# Fitting a helical minibinder to a bacterial tyrosine phosphatase

Aromatic rings, charged side chains and exposed loop backbone make different demands on a binding partner. Rings need nonpolar cover, charges need water or a countercharge, and backbone needs hydrogen bonds. All three lay close together at this site on a protein-tyrosine-phosphatase from Verrucomicrobiota, and a 78-residue minibinder had to accommodate them with two helices and a connecting loop.

Target sequence: MHIVFVCWGNICRSPAAEATFRKLLISRGLDDRITCDSAGTIDQHTGNSPDPRMQKAAAARGIQTGGAARKANHDDFADADILLTMDNFNFTELNKLAPNDEGRKKIQRFCEYVSGTVSEVPDPYYGGASGFEKVLDLLDEGCGALLENLRKRLR

Starting binder: QPSEAEREAMREEAMKELQEEFETLQKILQEVMAFLQKVSSGGGSSSSRSRRRHLQKKLAQVQENLQEVMLEMQLLQQ

Structure prediction before any mutation:
């Protein structure tokens, strides 16, 4: 089973979601059955490592972000079982990139796995330092619920 | 309670962090302005208008946060 986390630039939210979920998979012994990756809906930051501010906040929680930013491609739609978008803008943009209806059907919203009235993971790139902690709190909750849902689907 | 020397060291570290944040936000401001220019030259499609509106919101957000960081730096110097 393969999961792709998608935000706009692939330097803050989606690399953090990937790293959070990968750490959870390893700790639960599921990293051989479930894999994950991340991508963006634009190519502006292609090749860049995750944002240093996100790296610092994640590292303080024992989460190591890595990889290089990239735009989602047709292989992501073919290979993924689920593509999880961080906010409504990411959802709309990723739907435009889908090559067909089969790919489009795989697109979901990350906040379906977050309780309460939270509908989006906010974009911390343009804001102050506290935004990164808020993102990481939401990712921790959502990744836990996501994994629990996926475990029920594994045999 | 922290000593006066400890309070001064904490103030210096806070100032350094704010200066780094200020420089980062200035770089992001330039990136948003460049991206807006690029999107505007791409025409008047509904997709371009949506991206332009989204970027205009981000421009306002980074400008507001730059102002907040500047005020925090001024307060630390008092």
């Amino acid at each position: 089973m393969h999961i792709v986390f998608v935000c706009w630039g692939n330097i803050c939210r989606s690399p953090a979601a990937e790293a959070t979920f990968r750490k959870l998979l390893i700790s639960r012994g599921l990293d051989d059955r479930i894999t994950c990756d991340s991508a963006g809906t634009i190519d502006q930051h292609t090749g860049n490592s995750p944002d240093p501010r996100m790296q610092k906040a994640a590292a303080a929680r024992g989460i190591q972000t890595g990889g290089a930013a990239r735009k989602a491609n047709h292989d992501d739609f073919a290979d993924a079982d689920i593509l999880l978008t961080m906010d409504n803008f990411n959802f709309t943009e990723l739907n435009k990139l889908a090559p067909n209806d089969e790919g489009r059907k795989k697109i979901q919203r990350f906040c379906e796995y977050v309780s309460g009235t939270v509908s989006e993971v906010p974009d911390p790139y343009y804001g102050g330092a506290s935004g990164f902690e808020k993102v990481l709190d939401l990712l921790d909750e959502g990744c836990g619920a996501l994994l629990e849902n996926l475990r029920k689907r594994l045999r | 309670q922290p000593s006066e020397a400890e309070r001064e060291a904490m103030r210096e570290e806070a100032m350094k962090e704010l200066q780094e944040e200020f420089e980062t936000l200035q770089k992001i401001l330039q990136e948003v302005m460049a991206f807006l220019q690029k999107v505007s030259s791409g025409g008047g499609s509904s997709s371009s208008r949506s991206r332009r509106r989204h970027l205009q919101k981000k421009l306002a957000q980074v400008q507001e946060n730059l102002q907040e960081v500047m005020l925090e730096m001024q307060l630390l110097q008092q």

All structures and effects on binding described here were computed, not measured.

In the starting model, the binder's first helix placed T24 against target R53, I28 against target Y125 and Y126, and V32 against Y126. Binder E31 hydrogen-bonded to Y125, and F35 lay on target W8, I42 and Q44.

From the second helix, H54 and L55 met W8, with H54 also touching target F89. Binder R51 and K58 formed salt bridges with target E93 and D123, respectively. K58 and Q61 rested on Y126, while N65 hydrogen-bonded to its backbone and touched target G127.

Each mutant was made from the current lead, initially this starting design, and compared with it. Mutations always refer to the binder.

## The tyrosine loop and the charged rim

The first mutant combined E23->A, V32->H, F35->L and N65->S, and its predicted affinity fell. Position 23 had no steady contact in either form. Histidine at 32 lost valine's packing on target Y126, and leucine at 35 reached Q44 but no longer W8 or I42. Serine at 65 kept the backbone hydrogen bond, though not the contact with G127, and binder V62 now met Y126. Reduced nonpolar cover was a plausible cause, and the starting design remained the lead.

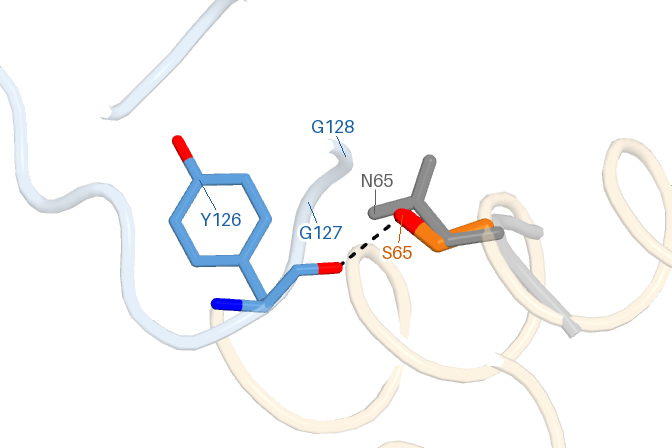
N65->S beside target Y126, G127 and G128, with the old side chain in gray, the new one in orange and target residues in blue. Dashes in these pictures mark polar contacts in a single prediction; only those that persist from model to model count as bonds in the text.

With V32->S, S47->D and N65->S, the modelled interaction got stronger. Aspartate in the binder's loop formed a salt bridge with target K96, which serine had only brushed. S65 retained both the hydrogen bond to the Y126 backbone and the contact with G127. S32 largely let go of Y126, while binder V62 again moved against it. No single mutation could be credited, and all three were carried forward in the new lead.

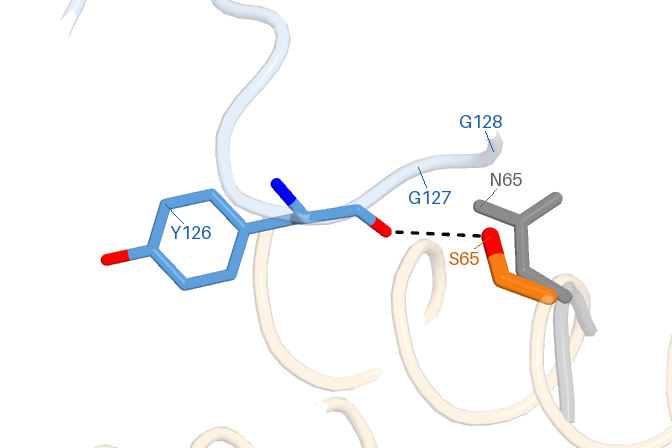
N65->S with target Y126, G127 and G128.

The mutant bearing D47->E, S50->E, R51->H and K58->R scored far below the current lead. Both new glutamates sat near the like charge of target E93, although E50 took over the salt bridge to K96. H51 made a hydrogen bond to E93 in place of a salt bridge. R58 stayed on Y126 but lost the pairing with D123, despite keeping a positive charge. Repulsion and lost ion pairs probably both contributed.

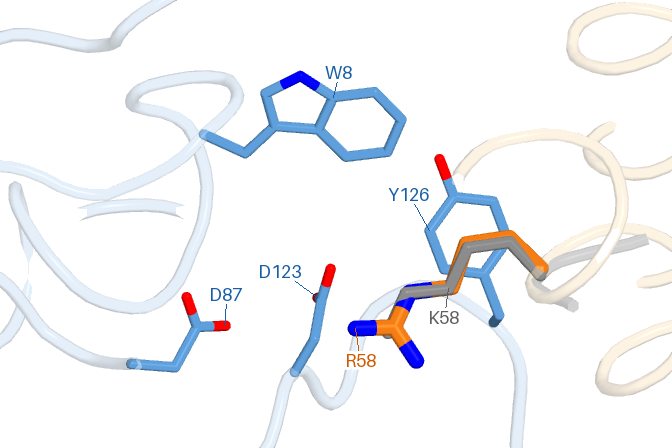
K58->R among target W8, D87, D123 and Y126.

L71->R left predicted affinity about the same. Neither side chain made steady contact with the target, which would explain why so large a chemical change mattered so little. The lead kept its leucine.

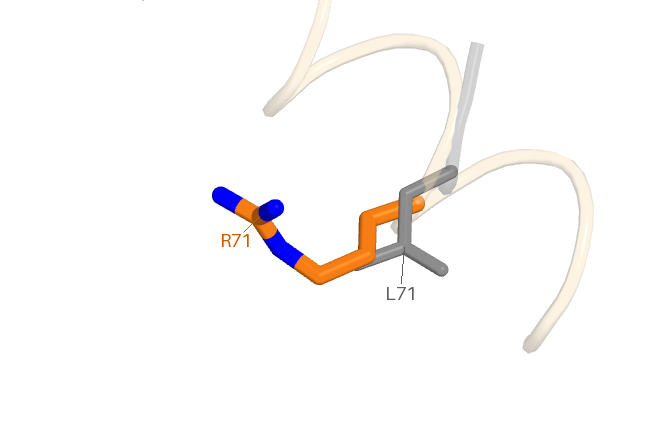
L71->R, with no target residue close enough to be drawn.

## Around the tryptophan and its neighbors

F35->S, R51->I and H54->Y together gave a much poorer predicted binder. Serine left target W8 and I42 uncovered by position 35, and isoleucine exchanged the E93 salt bridge for a glancing contact with F89. Y54 still packed on W8 and F89 and added a hydrogen bond to D123, but binder K58 lost its salt bridge to that same aspartate. The tyrosine may have competed with the lysine, a reminder that a new bond can come at the expense of an old one.

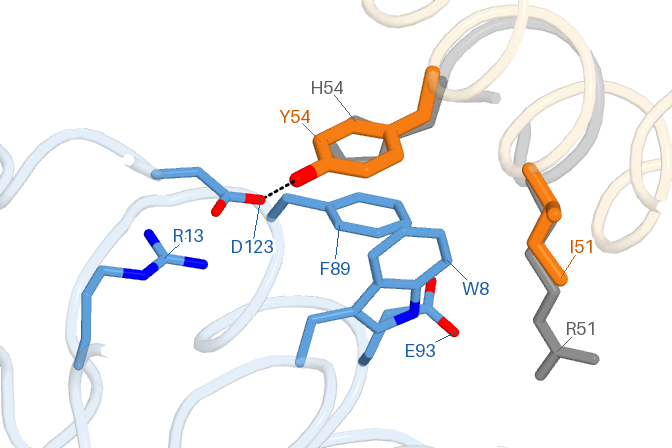
H54->Y and R51->I near target W8, F89, E93 and D123.

Predicted affinity also fell sharply with E17->A, L55->Y and S65->F. Position 17 stayed out of contact. Y55 packed on target W8 as leucine had, but binder F35 lost hold of W8 and I42, perhaps crowded by the added ring. F65 lay against G127 and G128 and, lacking a polar group, could not supply serine's hydrogen bond to the Y126 backbone.

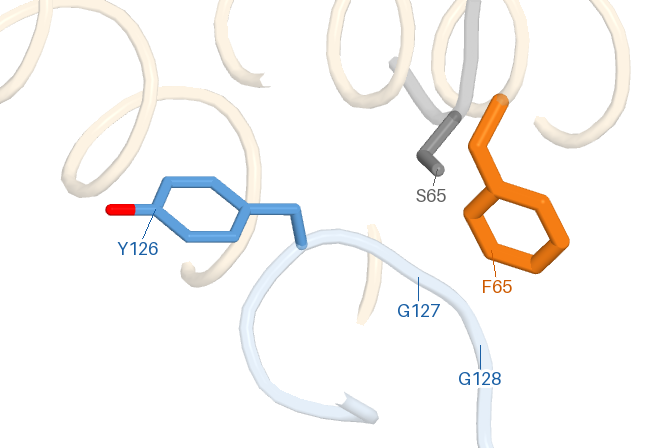
S65->F against target Y126, G127 and G128.

The combination of E31->D, D47->K, H54->V and K58->R scored far below the lead. No reliable complex was predicted, so the new contacts could not be read. The original residues had supplied the hydrogen bond to target Y125, salt bridges to K96 and D123, and packing on W8, F89 and Y126. These widely spaced supports had all been altered at once.

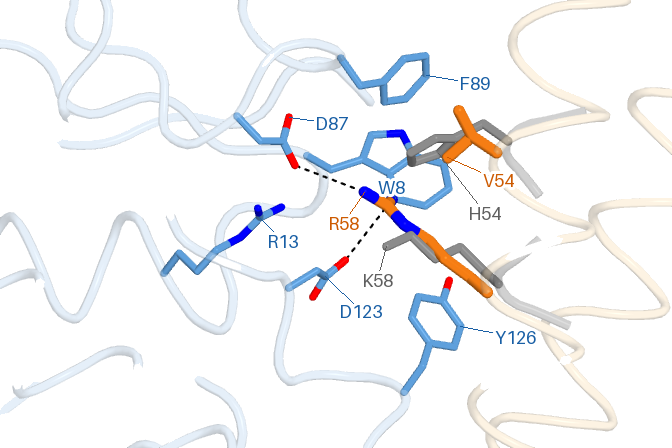
K58->R and H54->V, shown with target W8, F89, D123 and Y126.

For L25->D, S32->V and R51->Y, the modelled interaction was much weaker. V32 regained its packing on target Y126, Y51 traded the E93 salt bridge for packing on W8 and F89 and a hydrogen bond to W8, and binder V62 gained a backbone hydrogen bond with Y126. Against these gains, F35 left I42 and S65 lost its bond to the Y126 backbone. D25 also put a charge where leucine had grazed R53, Y126 and G127. The contacts did not single out a cause.

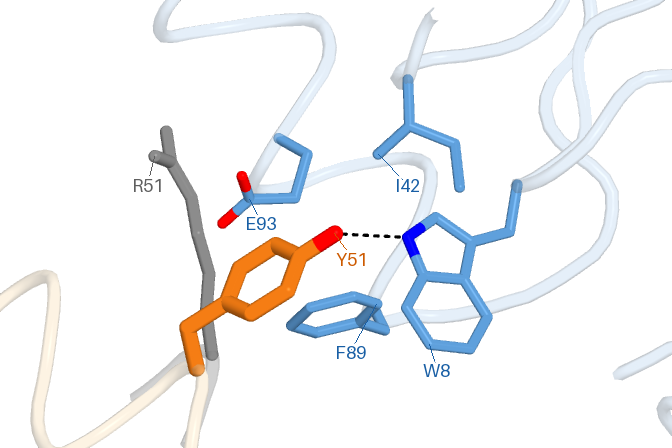
R51->Y beside target W8, I42, F89 and E93.

## The salt bridges and their surroundings

On its own, D47->A scored about level with the current lead. Alanine gave up the salt bridge and scarcely reached target K96, so that ion pair evidently added little, as is common for charges exposed to water. This suggested that the earlier gain owed more to the serines at 32 or 65. D47 stayed in the lead.

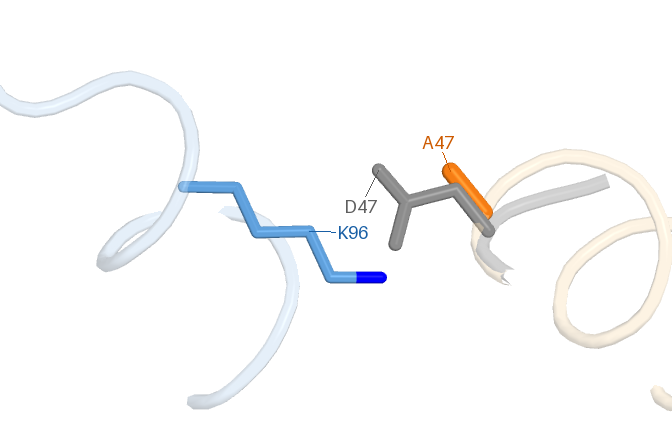
D47->A opposite target K96.

A mutant with T24->Q, D47->W, H54->V and S65->Q was a far poorer predicted binder, and its placement on the target was uncertain. The replaced residues had contacted target R53, K96, W8, F89 and the tyrosine loop. Both mutants containing V54 had now lacked a dependable pose, hinting that histidine's flat ring mattered, but each carried other mutations.

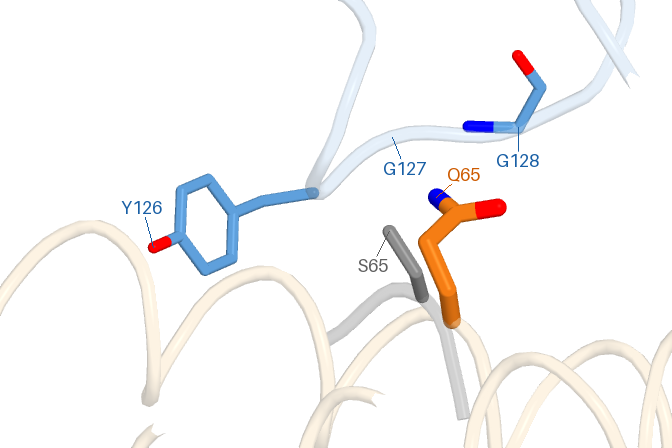
S65->Q near target Y126, G127 and G128.

The single mutation K58->L lowered predicted affinity greatly. Leucine packed on target W8 and Y126 but could not pair with D123. Binder S65 also lost its hydrogen bond to the Y126 backbone, and a new one from binder E21 to the backbone of target A129 did not compensate. Lysine probably suited this position because its hydrocarbon stem could lie along a ring while its charged tip reached the aspartate.

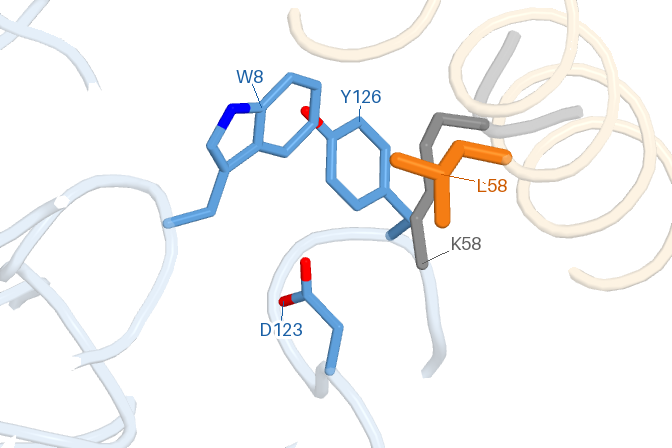
K58->L among target W8, D123 and Y126.

With R51->L alone, predicted affinity rose, and this mutant became the lead. Arginine had paired with target E93 but also sat close to the positive K96. Leucine gave up both interactions and packed on W8, although binder F35 lost its own contact with that ring. Nonpolar contact and relief of repulsion apparently outweighed the ion pair. The salt bridges at 51 and 58 had looked alike in the starting model, yet replacing each residue with leucine had opposite predicted effects.

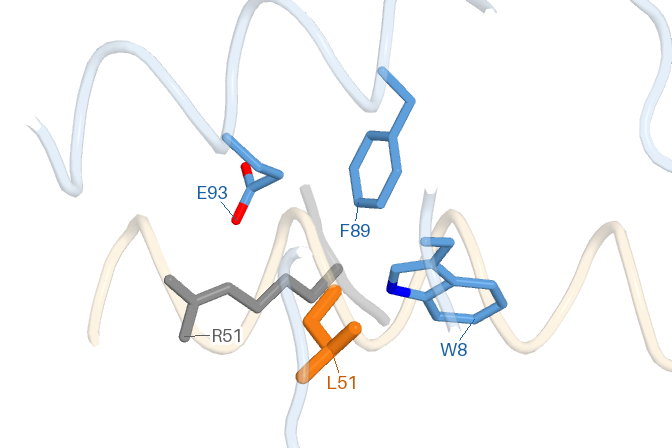
R51->L with target W8, F89 and E93.

## Along the helical faces

T24->W, L51->F, K58->Y and Q61->Y made the modelled interaction much weaker. The binder shifted, and W24 left target R53 for I11, P50, D51 and P52. F51 moved off W8 to I42 and F89, while Y58 kept W8 but lost Y126 and the D123 salt bridge. Y61 packed along target residues 124 to 126 and hydrogen-bonded to the backbone there. Binder E17 and E21 found target K56 and R53, respectively, but I28 and E31 lost their grip on the tyrosine loop. The larger rings seemed to have forced a less favorable fit, despite the new contacts.

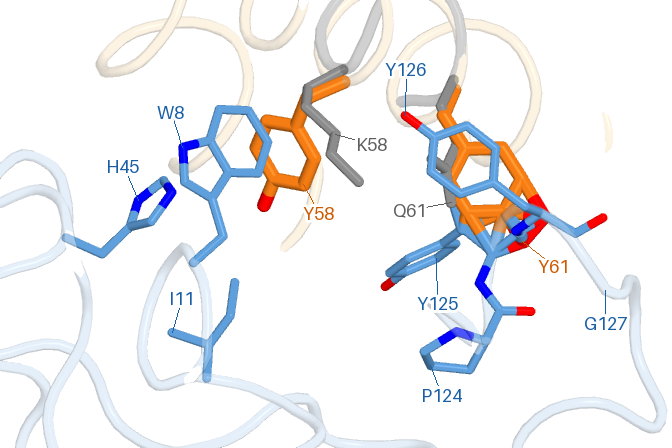
Q61->Y and K58->Y near target W8, P124, Y125 and Y126, with the old binder laid onto the new pose.

V69->S, M70->L and L71->R produced no appreciable change in predicted affinity. None of these positions near the end of the second helix held a steady target contact before or after. Binder K58 packed a little more closely on target D123, and the mutations were not retained.

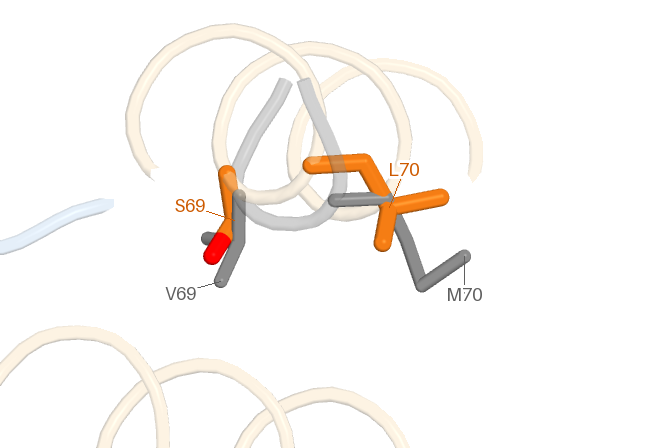
V69->S and M70->L, with no target residue near enough to be drawn.

The mutant carrying F35->Y, S50->Y, L51->I and S65->L scored well below the current lead, a large drop. Y35 preserved the contacts with target I42 and Q44, and Y50 added packing on F89, T92 and E93. However, I51 lay against E93 instead of W8, and L65 touched G127 without serine's backbone hydrogen bonds. Binder K58 lost W8 and its D123 salt bridge, and Q61 left Y126. Packing at the rim had apparently been bought at the expense of the center.

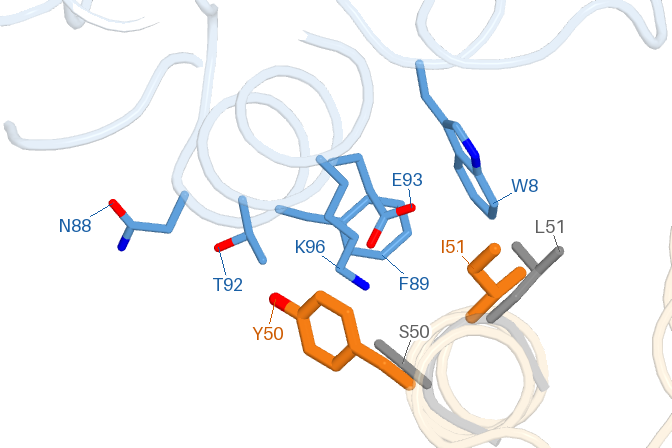
S50->Y and L51->I near target W8, F89, T92 and E93.

L55->F by itself gave a much poorer predicted binder. Phenylalanine touched target F89 and Y126 as well as W8, but the pose shifted: binder H54 and K58 came off W8, and F35 came off Q44. As in the mutant with tyrosine here, a ring at 55 seemed to gain its place by displacing its neighbors.

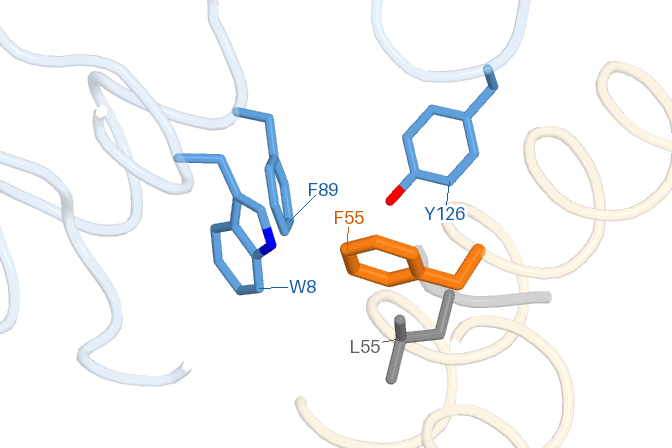
L55->F among target W8, F89 and Y126.

When K27->A, L29->K, L55->I and Q56->R were combined, the modelled interaction got stronger, and all four passed into the lead. Only position 55 made steady contact with the target, with isoleucine packing on W8 as leucine had. Binder F35 also regained its contact with W8. The differently branched side chain may have left room for it, though indirect effects of the other mutations could not be excluded.

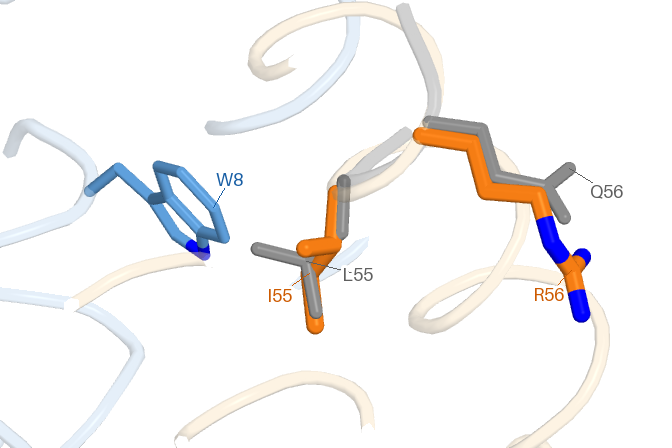
L55->I and Q56->R, shown with target W8.

L25->K, I28->Q, E31->D and K58->H caused a steep fall in predicted affinity, leaving no trustworthy pose. Nonpolar residues beside target Y125 and Y126 had become polar, the side chain that hydrogen-bonded to Y125 had been shortened, and the lysine paired with D123 was gone. Any of these could have contributed.

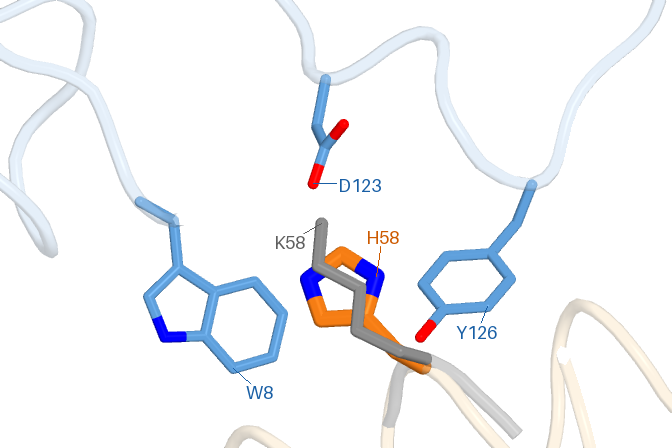
K58->H near target W8, D123 and Y126.

## What the target asks of a binder

The best design carried K27->A, L29->K, V32->S, S47->D, R51->L, L55->I, Q56->R and N65->S. It was a far better predicted binder than the starting design, and its interface was modelled with confidence.

Final binder: QPSEAEREAMREEAMKELQEEFETLQAIKQESMAFLQKVSSGGGSSDSRSLRRHIRKKLAQVQESLQEVMLEMQLLQQ

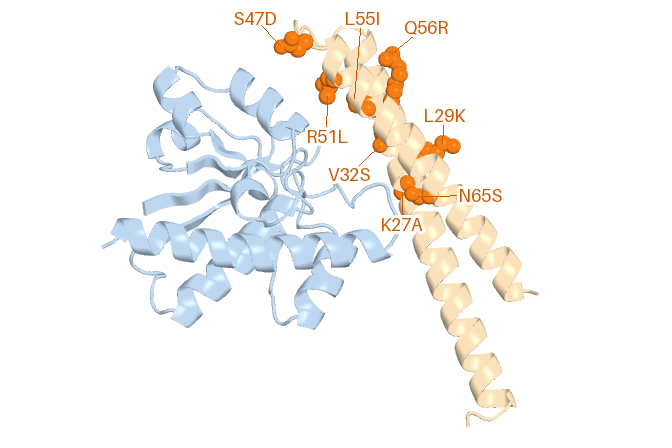
The whole final complex, with the target in pale blue, the binder in pale orange and side chains that differ from the start as orange spheres.

The predictions favored close cover of target W8 by binder F35, L51, H54, I55 and K58. Leucine at 51 and lysine at 58 had the clearest support, the latter pairing with target D123. Position 55 suited a medium-sized aliphatic side chain. The rings at 35 and 54 also reached I42, Q44 and F89, although they were only ever changed alongside other residues.

At the target's tyrosine loop, the favored arrangement used nonpolar I28 and V62 and the stem of Q61 for packing, E31 for a hydrogen bond to Y125, and a small polar residue at 65 for the Y126 backbone. Binder T24 rested on target R53 at the edge. The D47 salt bridge appeared optional, and positions 69 to 71 tolerated the changes tried.

The predictions argued against an aromatic ring at 55 and against losing lysine at 58. Less directly, they disfavored bulky residues at 65, extra acids beside target E93, and any new contact that pulled the binder away from W8, D123 or Y126.